Student: A tryptophan lies in a loop at almost the very start of this target, a fatty acid-binding protein-like protein from Dermatophagoides.

The target sequence is: MWFSNLIDIENWKRRMVTITESNDSNQQQQQSKNDEQQQQNFEQHVVPDKFYGRYRLTTSDNFDAFLREIGVGFLARKLANLTRPHLEIVKEPNGYIAMKVEAPHKTLVNRFRINEYFNETRMDGKVCKSIVEFIPPNKFIQMQWDNGLEIKYIREFVDNKINVKSICNNIQSFRVYTRVE

The starting nanobody is: QVQLVESGGGSVQAGGSLRLSCAASGKISSIKVMGWFRQAPGKEREGVAALRTILGITYYADSVKGRFTVSLDNAKNTVYLQMNSLKPEDTALYYCAARRSALPTDSIFDGFDYWGQGTQVTVSA

Computed backbone of the complex, before any changes:
Amino acid sequence: MWFSNLIDIENWKRRMVTITESNDSNQQQQQSKNDEQQQQNFEQHVVPDKFYGRYRLTTSDNFDAFLREIGVGFLARKLANLTRPHLEIVKEPNGYIAMKVEAPHKTLVNRFRINEYFNETRMDGKVCKSIVEFIPPNKFIQMQWDNGLEIKYIREFVDNKINVKSICNNIQSFRVYTRVE
Amino acid sequence: QVQLVESGGGSVQAGGSLRLSCAASGKISSIKVMGWFRQAPGKEREGVAALRTILGITYYADSVKGRFTVSLDNAKNTVYLQMNSLKPEDTALYYCAARRSALPTDSIFDGFDYWGQGTQVTVSA
């Protein structure tokens, strides 16, 4: 079976009917190499320990436009644009990874395993279905779905930084987190 | 390992209907996208319909939208392609395919790992 979780079965039944009736040609034209080829070995890759740690946002470009595109409200966008959050990436037991976003007004934690769907809570409180895949040697690619809207995050670890590209439709944002010593 | 076996192909007159089936076996829980492709003689293989297995989101090529429906029976490990209002230009060898990655490249129809043998569909004028 592709899935056996009762909640996923009920959501699949509901979404199948809805998507089929509203099928549009909403193709995302994203530049993506054919790097998910067979040699990727999704289930067997070990995330290097050096990627876990604490980082602070140091660069942000076009983030308000991205937040608007994904439906974040005006006040939440205003707060997000004024905030330089910390991001902590924590290795947990049983293959779990915790991503903690720490801002002065809120700390948000999402926990997941690579290649397994999870319910992700955004800083604006919206709950989305997500999956994260690791592309060796240094890249996490996340897909997030919000009621038919497809959102992609590419996190690339280079030296002491995480380069984050956020993509929805034709809108892209670029942000950099720098490791805190 | 995933194995895919298509069935349900055949000959039909224009305006008719056919239902293709794809029986999947092996580690199918690792499959994030199921797809249908077709290849007509002298043409490149093209994506026809795709389905995200757990999310239930469906995708269609413009040429089949409104006429074809992809669906999944999780209990039977089977994916279907219901083809209605068939046209002579739908004549092709139809393939079932499976993808392990949930990540799109440029298209939902990219990055498929496992392929069936194909089943012939012939639509007469």

How do they meet?

Tutor: Nanobody CDR1, CDR2 and framework residues gather around that tryptophan, target W2. CDR2 also covers target Y117 and W145, while CDR3 lies across the strands bearing I131, E133 and M143. Numbering is sequential along each chain. All structures and binding effects here, however plausible, are computed rather than measured.

Student: What does R52F do in CDR2?

Tutor: Computed binding goes down sharply. R52 lies against target W145 and forms a salt bridge with E150. Phenylalanine cannot supply that charge, but the variant has no reliable pose, so the cause is uncertain.

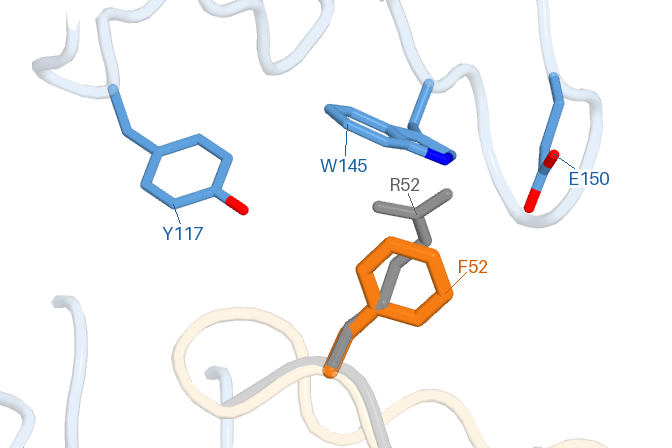
R52F near target Y117, W145 and E150, with the old side chain gray, the new one orange and target residues blue. Dashes in these pictures mark polar contacts in a single prediction; the description keeps to bonds found in a majority of the models.

Student: And I54Y, in the same loop?

Tutor: It is predicted to weaken binding. I54 nestles against target F3, D8 and Y117. Tyrosine may be too bulky there, though the variant cannot be placed with confidence.

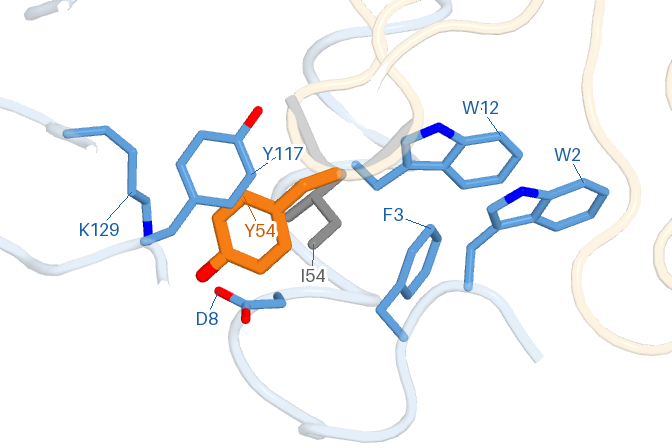
I54Y among target F3, D8 and Y117.

Student: What about I57V/R100Y/S101V, spanning CDR2 and CDR3?

Tutor: Predicted binding is reduced. In the parent sequence, I57 touches target W145, R100 meets target F42 and hydrogen-bonds to the Q38 backbone, and S101 hydrogen-bonds to target E133. Valine lacks serine's hydroxyl, but with three swaps and no dependable pose, none can be singled out.

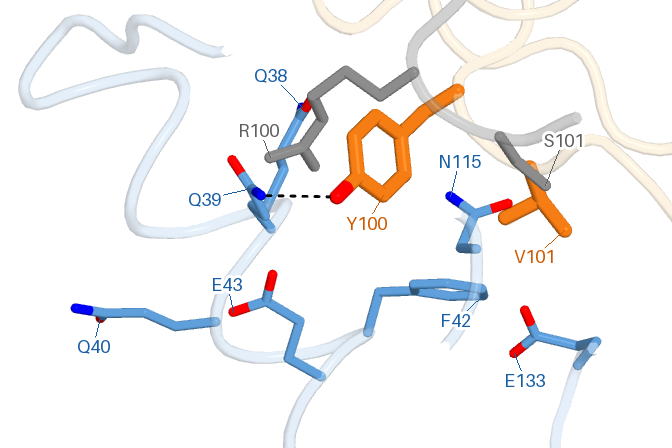
R100Y/S101V near target Q38, F42 and E133.

Student: How does L55Q fare in CDR2?

Tutor: Predicted binding is essentially unchanged. L55 contacts target Y117, K129 and W145. In a different pose, glutamine keeps both aromatic neighbors and loses K129, suggesting some tolerance for polarity. The starting design remains the parent sequence.

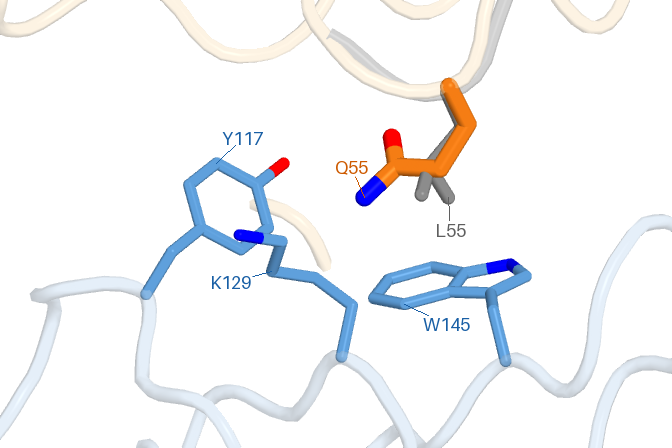
L55Q beside target Y117, K129 and W145.

Student: What happens with R52F/T53P/L103I?

Tutor: The modelled interface improves greatly, and this becomes the parent sequence. F52 keeps target W145 without the E150 salt bridge. P53 stays against target W2 but loses threonine's backbone hydrogen bond to W12. In CDR3, I103 adds target Q142 and M143 to leucine's E133 and I141. As the pose shifts, binder Y59 gains a hydrogen bond to target W145, while binder L72 and P104 leave target W12 and M143, respectively.

Since R52F alone is unfavorable, its effect apparently depends on its companions. Proline may stiffen CDR2, and isoleucine may fit the strands better, but neither is isolated.

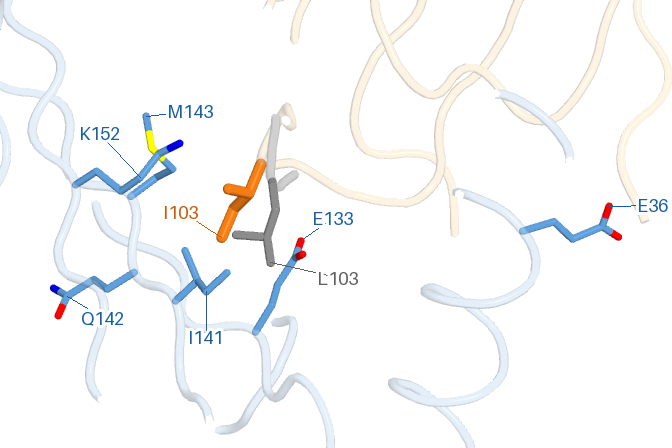
L103I with target E133, I141, Q142 and M143.

Student: What does I28T do in CDR1?

Tutor: The swap is computed to be unfavorable. I28 rests against target M1 and W2, with a backbone hydrogen bond to W2. Threonine holds no lasting contact, and the pose changes. This greasy corner probably prefers the larger, nonpolar side chain.

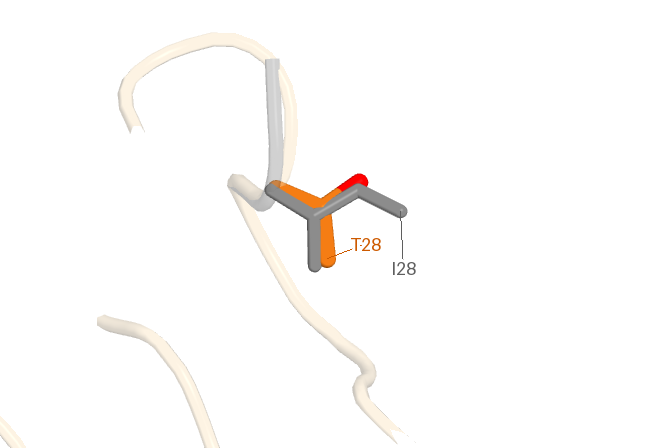
I28T on the nanobody.

Student: And P104I in CDR3?

Tutor: Computed binding goes up, so I104 is carried forward. Proline only grazes target K152. Isoleucine lies against target M143 and makes a backbone hydrogen bond to K152, although binder I103 loses target Q142. Replacing proline frees a backbone NH and extends the hydrophobic reach, and either could help.

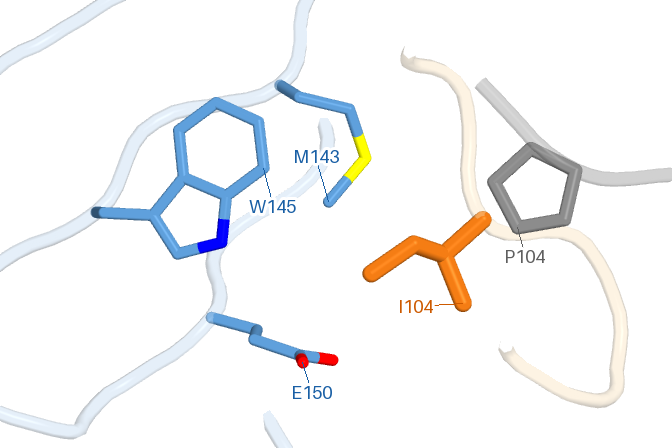
P104I near target M143, W145 and E150.

Student: What about nearby S101H?

Tutor: The modelled interface deteriorates badly. Histidine keeps serine's hydrogen bond to target E133 and also presses against it, while binder I31 and V79 gain contact with target W2. These contacts do not explain the loss. Perhaps the ring is too large for the loop to settle well.

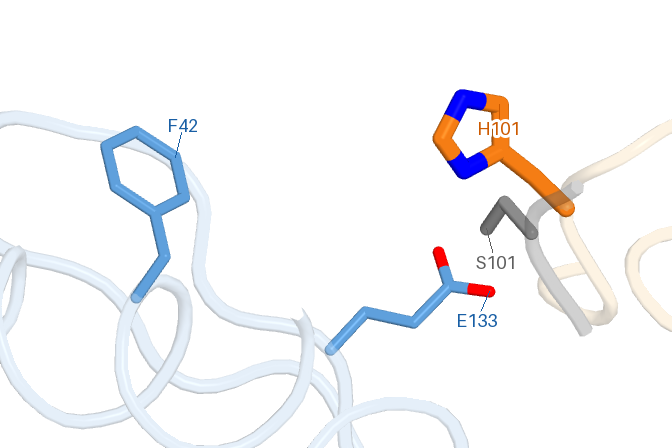
S101H beside target F42 and E133.

Student: How does P53T/A102P/I104S turn out?

Tutor: It is predicted to weaken binding greatly, and no trustworthy pose emerges. In the parent sequence, P53, A102 and I104 touch target W2, I131 and M143, respectively, and A102 makes a backbone hydrogen bond to target E133. Proline could break that bond, serine offers less hydrophobic surface, and T53 recreates the first trial's pairing with F52. Any of these might contribute.

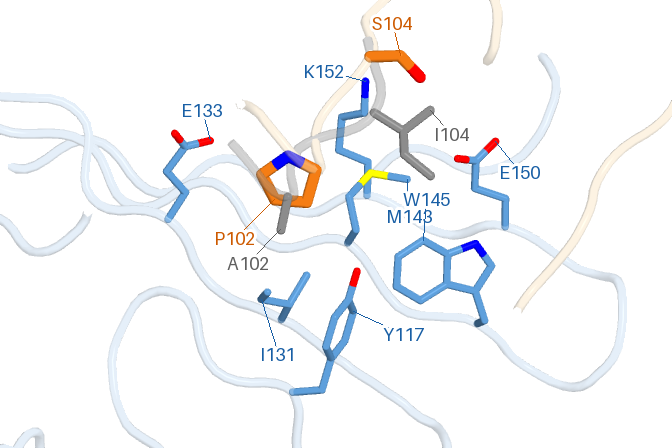
A102P/I104S near target I131, E133, M143 and K152.

Student: And I103Y/S107H/F109Y, all in CDR3?

Tutor: Computed binding stays about level, and the swaps are not kept. Y103 retains target I141 and M143, trading E133 for Q142 and K152. Binder S107's hydrogen bond and F109's contact, both with target E21, disappear. Gains may offset losses, or these contacts may matter little.

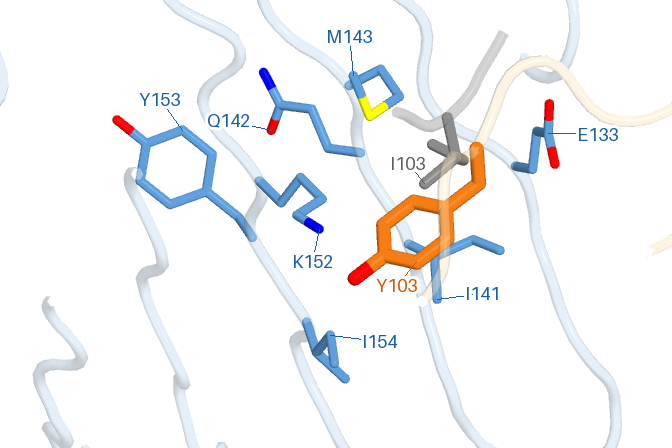
I103Y among target I141, Q142, M143 and K152.

Student: What does K27W do in CDR1?

Tutor: Predicted binding hardly changes, so the parent sequence stands. Lysine has no stable partner here, while tryptophan reaches target E36. A large ring against a charged side chain apparently adds little.

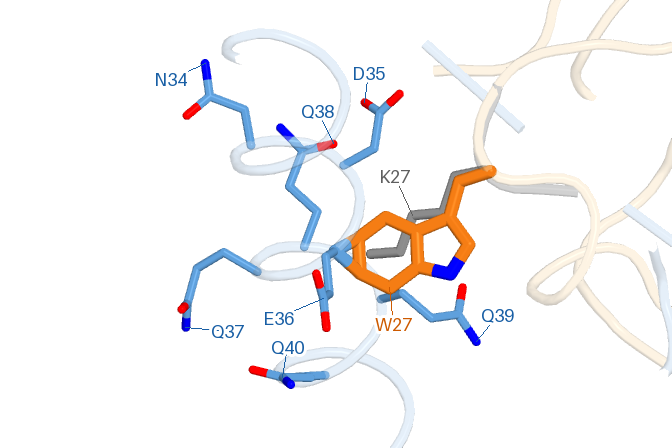
K27W near target D35, E36 and Q37.

Student: What about I57L/T105L/F112Y, across CDR2 and CDR3?

Tutor: The combination is computed to be roughly neutral and is left behind. L57 keeps target W145 and exchanges V17 for I19. L105 makes a backbone hydrogen bond to target K152, which threonine only brushes. Neither ring at binder position 112 steadily engages the target. The added bond brings no evident net benefit.

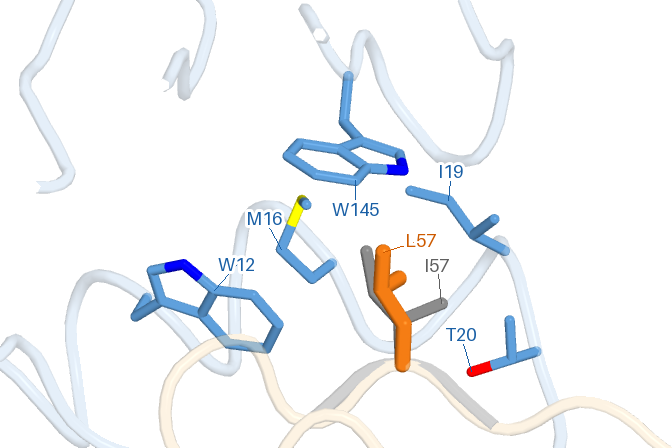
I57L with target M16, I19 and W145.

Student: And I31V in CDR1?

Tutor: Predicted binding is about the same, and I31 stays. Both side chains merely skim target W2, so losing one carbon plausibly costs little.

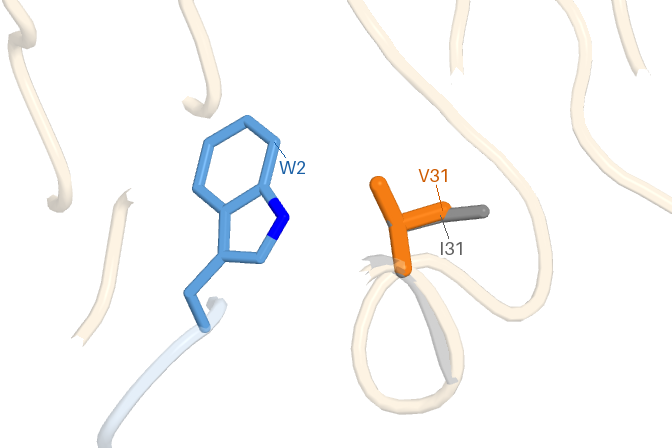
I31V beside target W2.

Student: How does S101K/I104E/T105D fare in CDR3?

Tutor: Computed binding drops steeply. K101 replaces serine's hydrogen bond with a salt bridge to target E133, and D105 forms another with target K139. E104, however, loses both target M143 and the backbone bond to K152. Charge pairs may not repay that loss, and a larger residue at 101 may again be costly, but the effects cannot be separated.

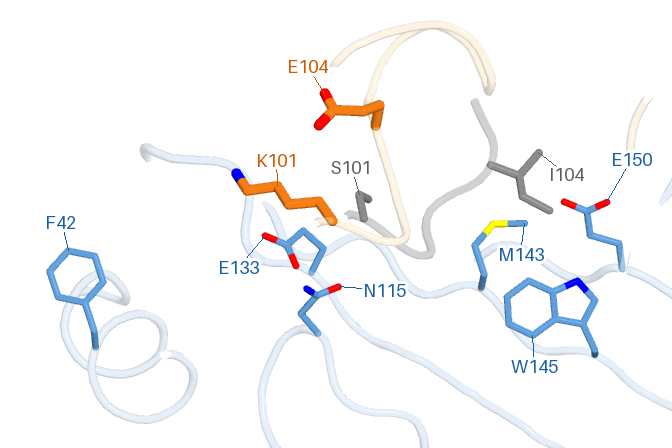
S101K/I104E near target E133, M143 and E150.

Student: What does Y59H do in CDR2?

Tutor: It is predicted to strengthen binding and joins the parent sequence. Y59 touches target V17, I19 and E150 and hydrogen-bonds to W145 and E150. In a shifted pose, histidine keeps only the E150 hydrogen bond. Fewer contacts do not explain a gain, though a compact polar ring may suit that carboxylate.

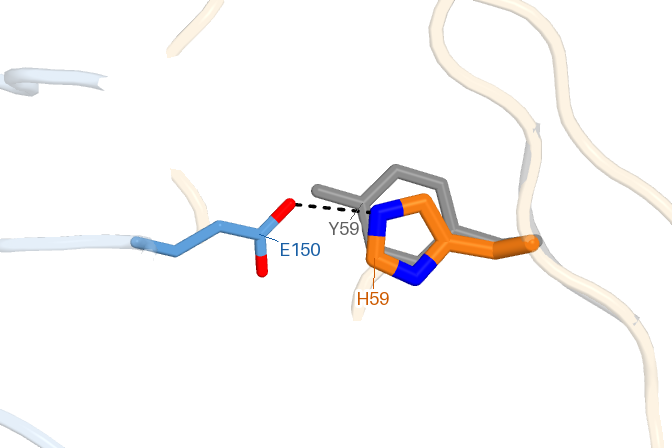
Y59H beside target E150.

Student: Which design comes out best overall?

Tutor: The one carrying R52F/T53P/Y59H/L103I/P104I, with a confidently modelled interface and predicted binding far above the start.

Its sequence is: QVQLVESGGGSVQAGGSLRLSCAASGKISSIKVMGWFRQAPGKEREGVAALFPILGITHYADSVKGRFTVSLDNAKNTVYLQMNSLKPEDTALYYCAARRSAIITDSIFDGFDYWGQGTQVTVSA

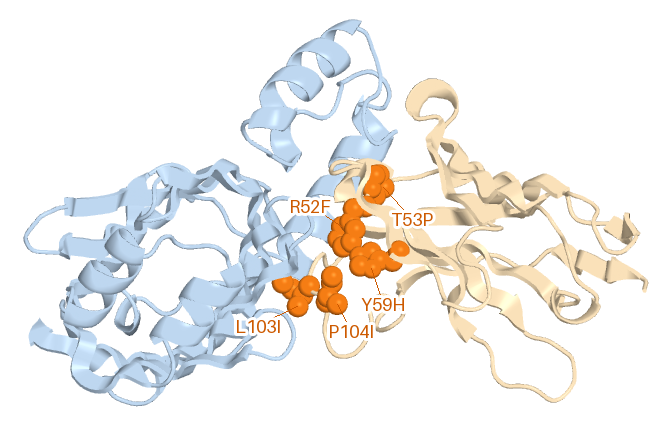
The final complex, with the target pale blue, the binder pale orange and side chains that differ from the start as orange spheres.

Student: So what does this target want from a binder?

Tutor: The predictions favor a nonpolar pocket for target W2, built from binder I28, M34, P53, L72 and V79, with N74 and N77 bonding to the nearby target backbone. In CDR2, they favor hydrophobic F52, I54 and I57 across target F3, Y117 and W145, and histidine at 59 facing target E150. F52 is supported only together with P53 and I103.

In CDR3, they favor small S101 and A102 hydrogen-bonding to target E133, followed by hydrophobic residues at 103 and 104 over target I141 and M143. They argue against threonine at binder position 28, tyrosine at 54 and bulk at 101, and, less certainly because other swaps accompany them, against proline at 102 and polar residues at 104.